Substitutions in an antibody Fv against a CPCC domain protein

The starting design is an antibody Fv modelled against a cysteine-rich CPCC domain-containing protein from Sphingomonadales. All structures and effects described here come from prediction rather than experiment, and real binding may differ.

Target: MSHDAPFKRCCPCCDNRTLDEHADYEICPVCFWEDDGQDDESANEIWGGANGDISLTAARQNYIRIGAADPKNLRHVRAPTEAEAAR

Starting design: VH: QVQLKESGPGLVAPSQSLSITCTVSGFSLTRAAFNWVRQPPEKGLEWLGMIWFDGNTNYNSALKSRLSITKDNSKSQVFLKMNSLQTDDTARYYCAMFYNGRGLDYWGQGTLVTVSA VL: NIMMTQSPSSLAVSAGEKVTMSCKSSQSLLDEDVELIALAWYQQKPGQSPKLLIYWASRRYSGVPDRFTGSGSGTDFTLTINSVQTEDLAVYYCHQSYSGNTFGGGTKLEIK

A model of the two together, with the target as the first chain:
Amino acid sequence: MSHDAPFKRCCPCCDNRTLDEHADYEICPVCFWEDDGQDDESANEIWGGANGDISLTAARQNYIRIGAADPKNLRHVRAPTEAEAAR
Amino acid sequence: QVQLKESGPGLVAPSQSLSITCTVSGFSLTRAAFNWVRQPPEKGLEWLGMIWFDGNTNYNSALKSRLSITKDNSKSQVFLKMNSLQTDDTARYYCAMFYNGRGLDYWGQGTLVTVSA
Amino acid sequence: NIMMTQSPSSLAVSAGEKVTMSCKSSQSLLDEDVELIALAWYQQKPGQSPKLLIYWASRRYSGVPDRFTGSGSGTDFTLTINSVQTEDLAVYYCHQSYSGNTFGGGTKLEIK
């Protein structure tokens, strides 16, 4: 946990501040990506689990197009709050 | 924090080419799609085209032969080039960002381009 | 190519009145694969850039007052302002992004 101040960490898919921990299999409430620890170096790989056959790269592209990491989860996503979207 | 700013030539002679730059701050070009929209004085909005995060482009079919949209991710710049300008291409040219499947969330202030002999 | 037709082209109302304006597309804007309607509304106040009001036909963008309501499906869409305020003086544009991108011609709202 960061020593500076309590704040959410960025989701690697949608870049909103929605996660408490890094790579702790937390599901982002905005885009519904499971943070399995994929990062820019591994983004093209498929790591499975709750993300199925979607790589982080594909999830990022889906978020831009439709607001969700995976079209199958569109009914679960929501808009970020102002605090979550703050840059 | 996210800001888009268009920079263009102001005045262009007919038959010449237009080049406009959209400088983006506070957001990565690899996480969004960027659109060009123009508005002639006292008229409506006209979509010109867009460039996706991966460099793929789409254009207004009526203008496609005269348009080219490119970008430089490392400089955070999106470029519009339009050839063979005529006086009815006089307009305010906007860049706008699409990044979350919803709509054009962020717009620049636009830059006025006047095409006059 | 999807044509977008807005009506009326202009209207004037008194503050506090209800305003309804229409946007019609030449084709359905429903993306059946994801069940989203690729229709947005933008507000452009004099001298300003457009601002997103409504996305997916009926969802209010962040910070948009609840007096603004988007509705409709298929090809027929409506923007309603329940109790018009003086700051609502603007041109309103609908926009489709289902196939290509097309703005409507705009509806100019004036306050008497």

HC and LC mark the binder's heavy and light chains, each numbered sequentially rather than by an antibody scheme. The Fv sits mainly on a helical stretch of the target. In CDR-H1, HC R31 hydrogen-bonds to the backbone of target C13 and lies against the like-charged target R60. In CDR-H2, HC W52 meets target R65, and HC F53 covers target Q61, I64 and R65. In CDR-H3, HC N100 rests on target Y63, HC G101 forms a backbone-to-backbone hydrogen bond with target I64, and HC R102 reaches target A79. LC V34 and L36, in CDR-L1, touch target L74.

Each round modifies the best design so far, called the parent, and is compared with it.

1. Problem: What is the effect of HC F53→M / LC W56→F? Solution: The pair is computed to be strongly unfavorable, and the parent stays. The model cannot place the variant reliably, so its contacts are unknown. A flexible methionine replaces the ring over target Q61, I64 and R65, while a smaller ring replaces the CDR-L2 tryptophan that grazes target I66. Either change could be responsible.

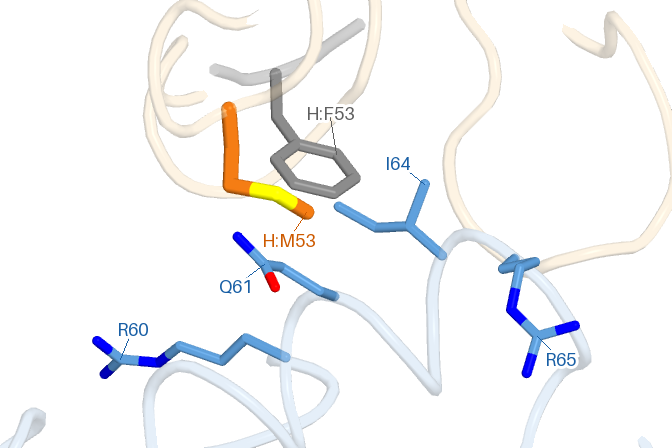
HC F53→M beside target R60, Q61, I64 and R65, with the old side chain gray, the new one orange and target residues blue. Only one of the repeated predictions is pictured each time, with dashes for its possible hydrogen bonds; the text follows the consensus of the predictions, so the two can differ.

2. Problem: How does HC A33→E / LC S62→N fare? Solution: It is computed to be very unfavorable, with no dependable docking, and is dropped. HC A33 in CDR-H1 only brushes target I64, as LC S62 does target E82. A larger, charged side chain may be hard to accommodate beside the hydrophobic isoleucine, though the glutamate is not tested alone.

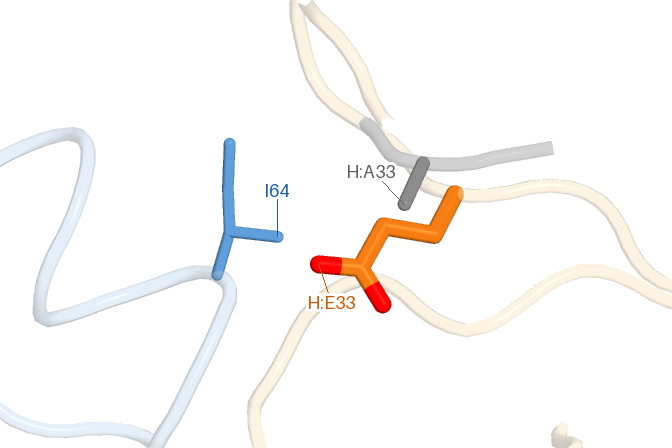
HC A33→E near target I64.

3. Problem: What follows from HC R102→A / HC L104→F / LC Y98→L? Solution: The set is computed to be unfavorable and is not kept. Alanine gives up the arginine's contact with target A79, while LC V34 gains one with target I66. The other substitutions, in CDR-H3 and CDR-L3, make no lasting target contact before or after. These small shifts do not clearly explain the decline.

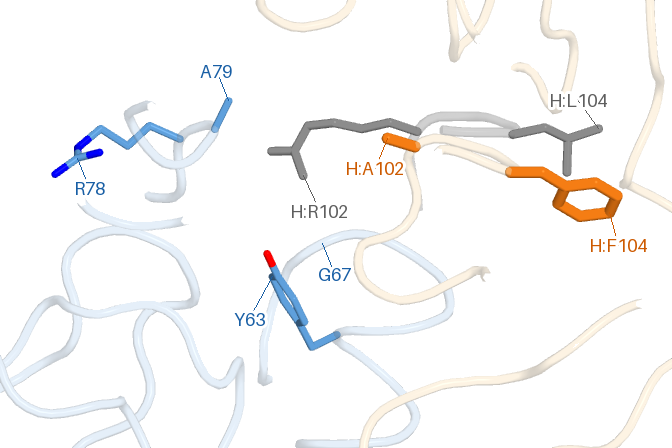
HC R102→A / HC L104→F with target Y63, G67, R78 and A79.

4. Problem: What does HC F98→M / HC G101→L / HC R102→I do in CDR-H3? Solution: The computed effect is strongly unfavorable, so the parent remains. No reliable complex emerges. In the parent, HC F98 skims target I64 and R65, HC R102 meets target A79, and HC G101 bonds to the target backbone. Glycine allows close approach and unusual backbone angles, which leucine may prevent.

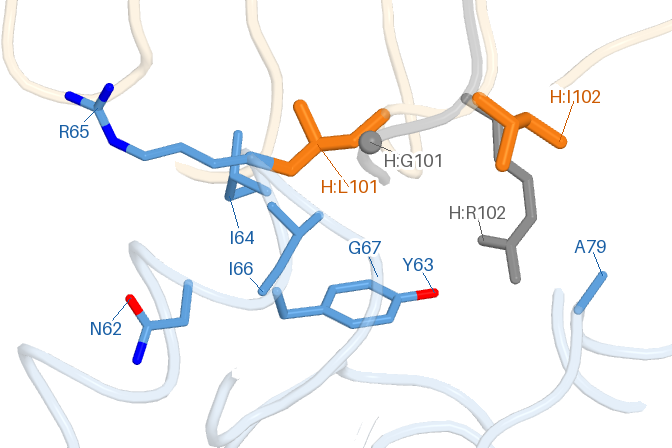
HC G101→L / HC R102→I beside target Y63, I64, R65 and A79.

5. Problem: How does HC F53→L / HC Y99→Q / LC L36→W compare? Solution: This combination is computed to be unfavorable and is set aside. HC L53 keeps target Q61 and I64 but trades R65 for R60. HC position 99 still only grazes target Y63 and I64, and LC W36 spans target I66 as well as L74. HC F98 settles against target I64, while HC R31 exchanges its hydrogen bond to target C13 for a salt bridge with D15. Added contacts need not improve a design.

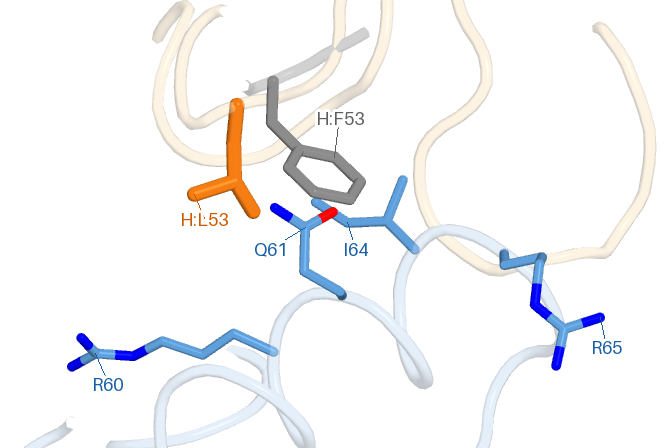
HC F53→L with target R60, Q61, I64 and R65.

6. Problem: What comes of HC F98→Y / HC Y99→D? Solution: The parent is retained, as the pair is computed to be unfavorable. HC Y98 leans on target R65 and hydrogen-bonds to its backbone, while HC D99 stays marginal. HC N100 gains a backbone bond with target G67, and LC V34 reaches target P71. However, HC R31 loses its bond to target C13 and HC F53 leaves target R65, so the CDR-H3 gains may come at the other loops' expense.

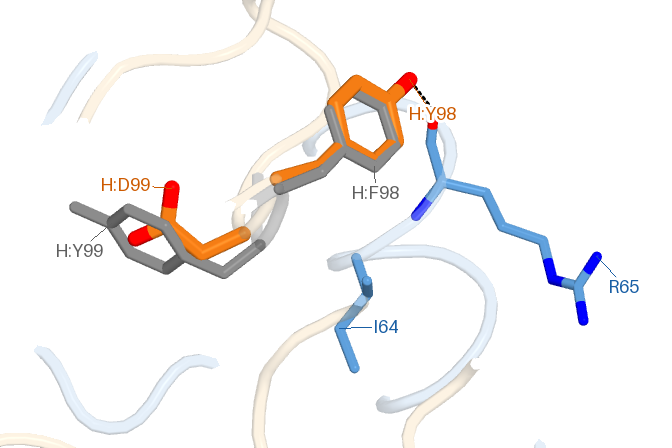
HC F98→Y / HC Y99→D near target I64 and R65.

7. Problem: What is the result of HC R31→Y / HC N100→L / HC G101→A? Solution: It is computed to be highly unfavorable and is discarded. The variant has no trustworthy placement. The substitutions alter the residues facing target C13 and R60, Y63, and I64, respectively. As in round 4, the glycine is replaced, hinting that even a methyl group is too much there, although the other changes cloud the inference.

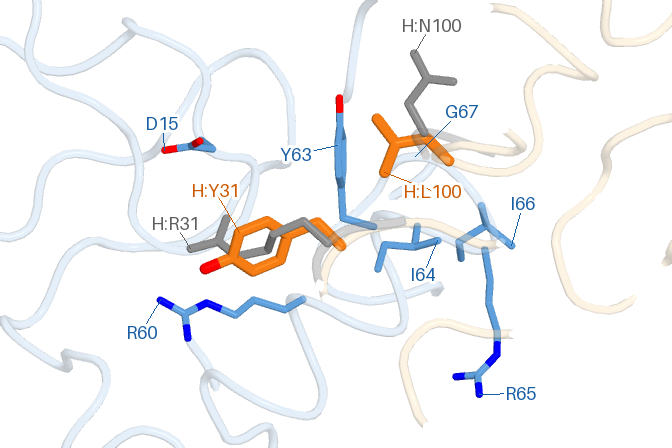
HC R31→Y / HC N100→L, laid onto the parent's pose, with target D15, R60, Y63 and I64.

8. Problem: How does the design respond to HC A32→V / HC Y99→M / HC N100→Y? Solution: The response is computed to be strongly unfavorable, and nothing carries forward. Docking becomes uncertain. The parent's HC A32 and Y99 lie at the fringe of target I64, and HC N100 rests on target Y63. Both leucine and tyrosine at HC 100 have now accompanied large declines, suggesting a preference for something compact and polar.

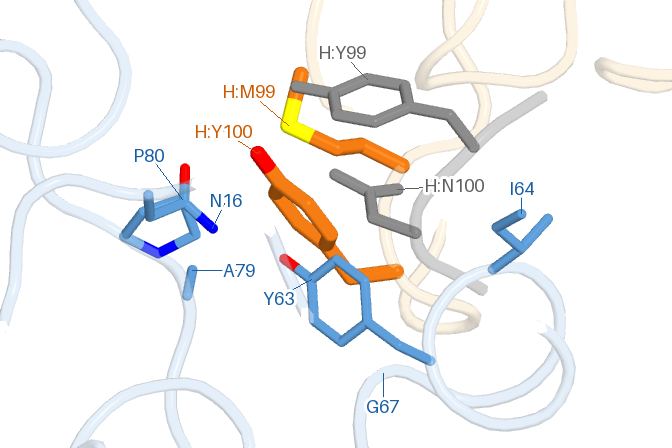
HC N100→Y / HC Y99→M with target N16, Y63, I64 and G67.

9. Problem: What happens with HC T30→S / HC G101→R / LC L36→Y? Solution: This set is computed to be very unfavorable, leaving the parent in place. The model finds no convincing arrangement. HC T30 had only slight contact with target I64, and LC L36 lay on target L74. Small, hydrophobic and charged replacements of HC G101 have all fared alike, consistent with a need for glycine, though none is isolated.

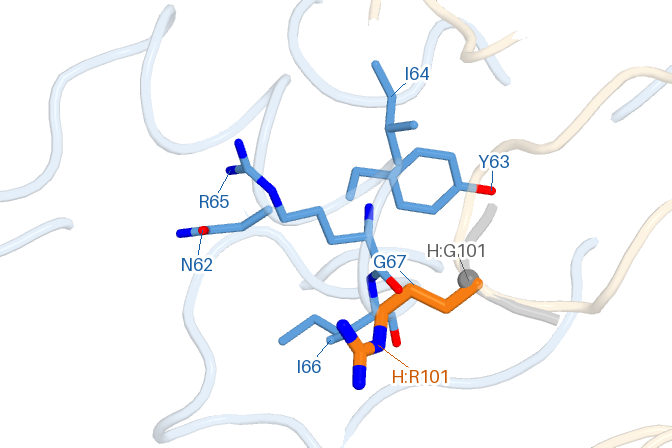
HC G101→R, laid onto the parent's pose, beside target Y63, I64, R65 and G67.

10. Problem: What is the effect of HC R31→Y / HC F53→P / HC R102→S? Solution: The trio is computed to be favorable and becomes the parent. HC Y31 lies across target C13, D15 and R60, giving up the hydrogen bond to C13 but plausibly relieving repulsion from R60. Compact HC P53 keeps target Q61 and I64 while releasing R65. Around it, HC W52 shifts from target R65 to Q61, HC D54 gains a backbone hydrogen bond to Q61, and HC T30 meets target R60. HC S102 has no lasting contact. Credit belongs to the set, and round 7 shows that the tyrosine is no guarantee.

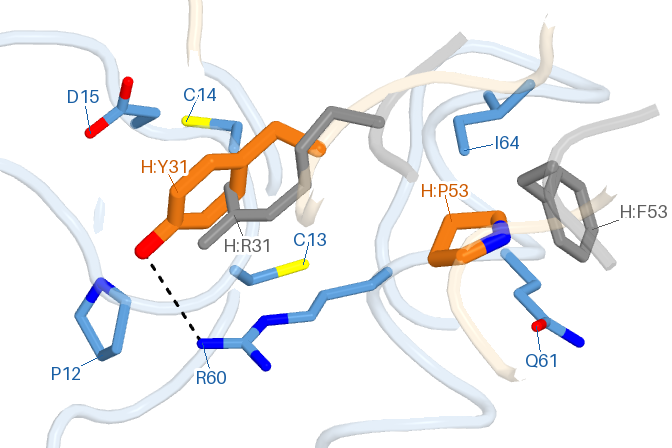
HC R31→Y / HC F53→P with target C13, D15, R60, Q61 and I64.

11. Problem: How does HC Y31→R / HC N100→D / LC A38→P fare? Solution: It is computed to be sharply unfavorable and is dropped. With no reliable complex, only guesses are possible. Arginine may restore the repulsion from target R60, and proline may distort CDR-L1, although LC A38 itself has no steady target contact. The aspartate, at the position facing target Y63, cannot be judged separately.

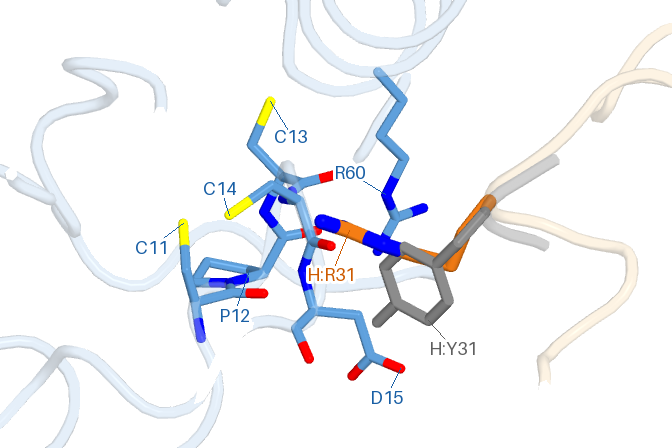
HC Y31→R, laid onto the parent's pose, near target C13, D15 and R60.

12. Problem: What follows from HC A33→Y / HC P53→Y / HC D54→S? Solution: The computed outcome is strongly unfavorable, and the parent stands. Placement is again uncertain. Large rings replace small residues beside target I64 and Q61, and may crowd that helix. The serine also shortens HC D54, which sat against target Q61.

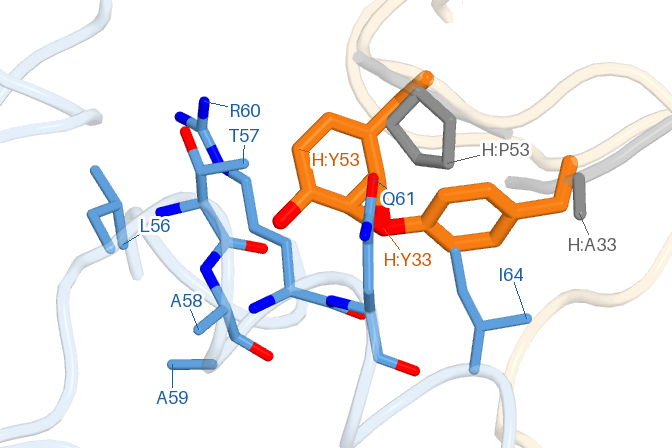
HC P53→Y / HC A33→Y, laid onto the parent's pose, with target T57, R60, Q61 and I64.

13. Problem: What does HC F98→T / HC D105→S do? Solution: This pair is computed to be favorable and is carried forward. HC T98 sits against target I64, which the phenylalanine only grazed, so a short, branched side chain may fit better here. HC position 105 makes no steady contact either way, but removing its charge could matter indirectly. The gain comes despite the loss of a hydrogen bond from HC Y99 to target N16.

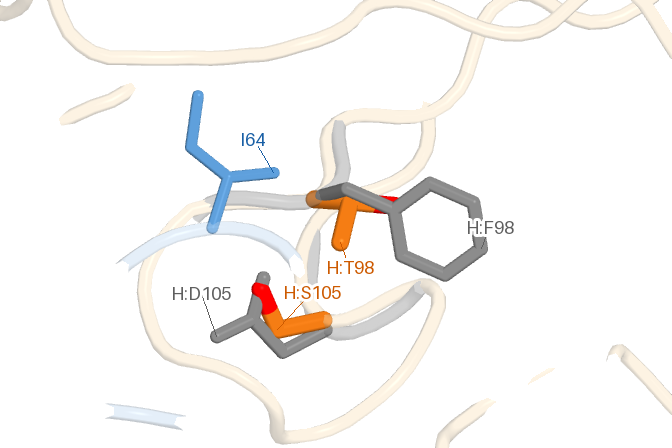
HC F98→T / HC D105→S near target I64.

14. Problem: How does HC A33→P / LC L36→Y compare? Solution: The variant is computed to be highly unfavorable and is not kept. It cannot be docked with confidence. HC A33, at the edge of target I64, has now given way to glutamate, tyrosine and proline with similar results, suggesting little tolerance there. Yet LC L36, which covers target I66 and L74, also became tyrosine in round 9, so either substitution may be at fault.

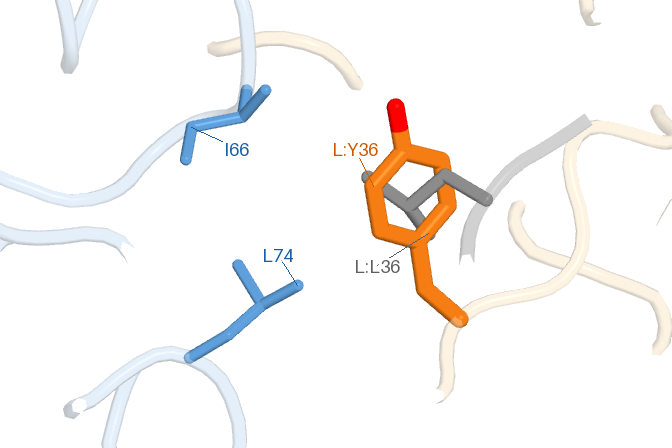
LC L36→Y with target I66 and L74.

15. Problem: What comes of HC N100→D / HC L104→M / LC Y98→L? Solution: A new parent results, as the set is computed to be favorable. HC D100 rests on target Y63 just as the similarly shaped asparagine did, and the other positions still lack steady target contact. The contacts do not explain the gain. HC N100→D and LC Y98→L each appeared in an earlier unfavorable set, which shows how much context matters.

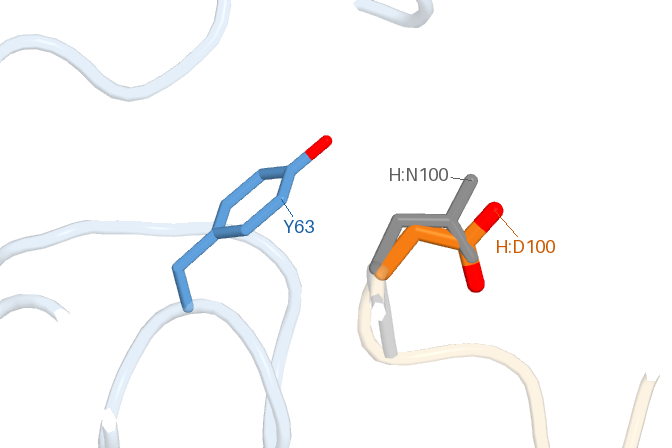
HC N100→D beside target Y63.

16. Problem: What is the result of HC Y31→R / HC P53→F / HC D100→N? Solution: Restoring these starting residues is computed to be strongly unfavorable, so the parent stays. HC R31 forms a salt bridge with target D15, but leaves C13 and brings its positive charge near R60. HC F53 adds target T57 to Q61 and I64, while HC D54 loses its hold on Q61 and HC T30 leaves R60. HC N100 still meets target Y63. The repulsion and lost neighboring contacts plausibly outweigh the additions.

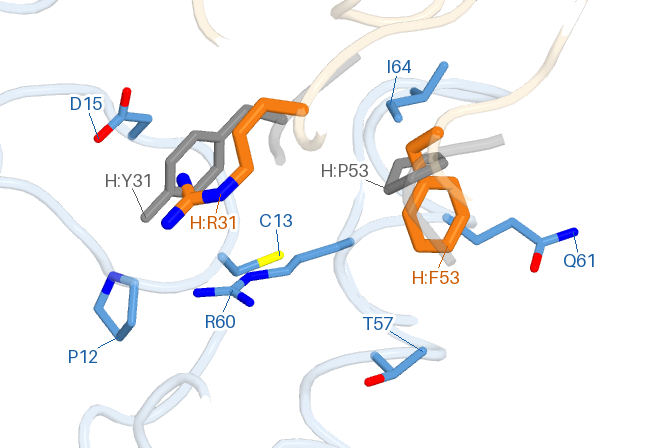
HC Y31→R / HC P53→F with target D15, T57, R60, Q61 and I64.

17. Problem: What happens with HC G26→M / HC F27→S / LC L36→G? Solution: The change is computed to be roughly neutral, and the parent is kept. HC position 26 remains at the fringe of target R87. HC S27 loses the phenylalanine's contact with R87, which HC V2 and Y99 pick up. LC G36 lets go of target I66 and L74, suggesting that the leucine's contacts are dispensable or compensated here.

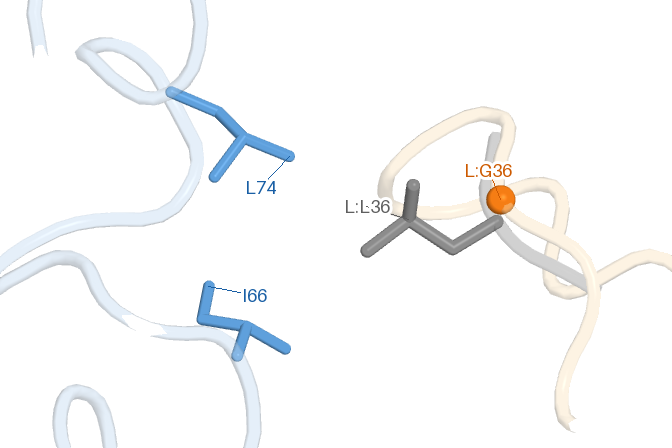
LC L36→G with target I66 and L74.

The best design is the round 15 variant, computed to be far more favorable than the start, with a confidently modelled interface. It carries HC R31→Y / HC F53→P / HC F98→T / HC N100→D / HC R102→S / HC L104→M / HC D105→S / LC Y98→L.

Final design: VH: QVQLKESGPGLVAPSQSLSITCTVSGFSLTYAAFNWVRQPPEKGLEWLGMIWPDGNTNYNSALKSRLSITKDNSKSQVFLKMNSLQTDDTARYYCAMTYDGSGMSYWGQGTLVTVSA VL: NIMMTQSPSSLAVSAGEKVTMSCKSSQSLLDEDVELIALAWYQQKPGQSPKLLIYWASRRYSGVPDRFTGSGSGTDFTLTINSVQTEDLAVYYCHQSLSGNTFGGGTKLEIK

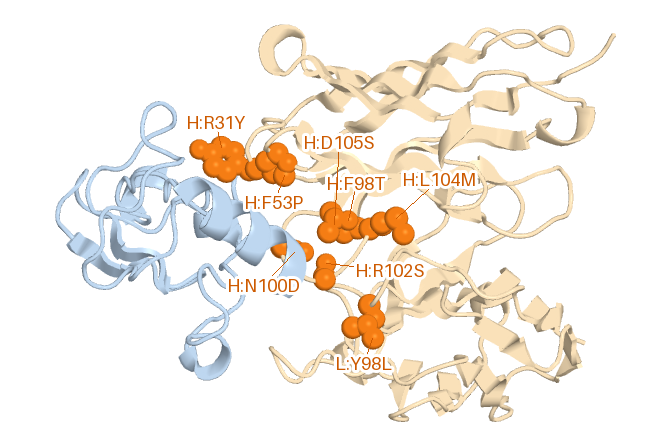
The whole final complex, with the target pale blue, the binder pale orange and side chains that differ from the start as orange spheres.

The predictions favor a close fit to the target helix bearing R60, Q61, Y63 and I64, with the caveat that every substitution was tested in company. At HC 31, they favor a neutral aromatic side chain across target C13, D15 and R60. At HC 53, they favor compact proline, flanked by HC W52 against target Q61 and I64 and by HC D54 hydrogen-bonding to Q61. In CDR-H3, they favor short threonine at HC 98 against target I64, a small polar residue at HC 100 against target Y63, and glycine at HC 101, whose backbone bonds to both.

At the edge, LC V34, L36 and W56 offer hydrophobic surface to the target patch of I66, P71 and L74, and LC D31 forms a salt bridge with target R65 that no substitution tests. LC L36 and HC F27 appear less essential. The predictions argue against replacing HC G101 or A33, adding bulk at HC 53, HC 100 or LC 36, and putting positive charge beside target R60.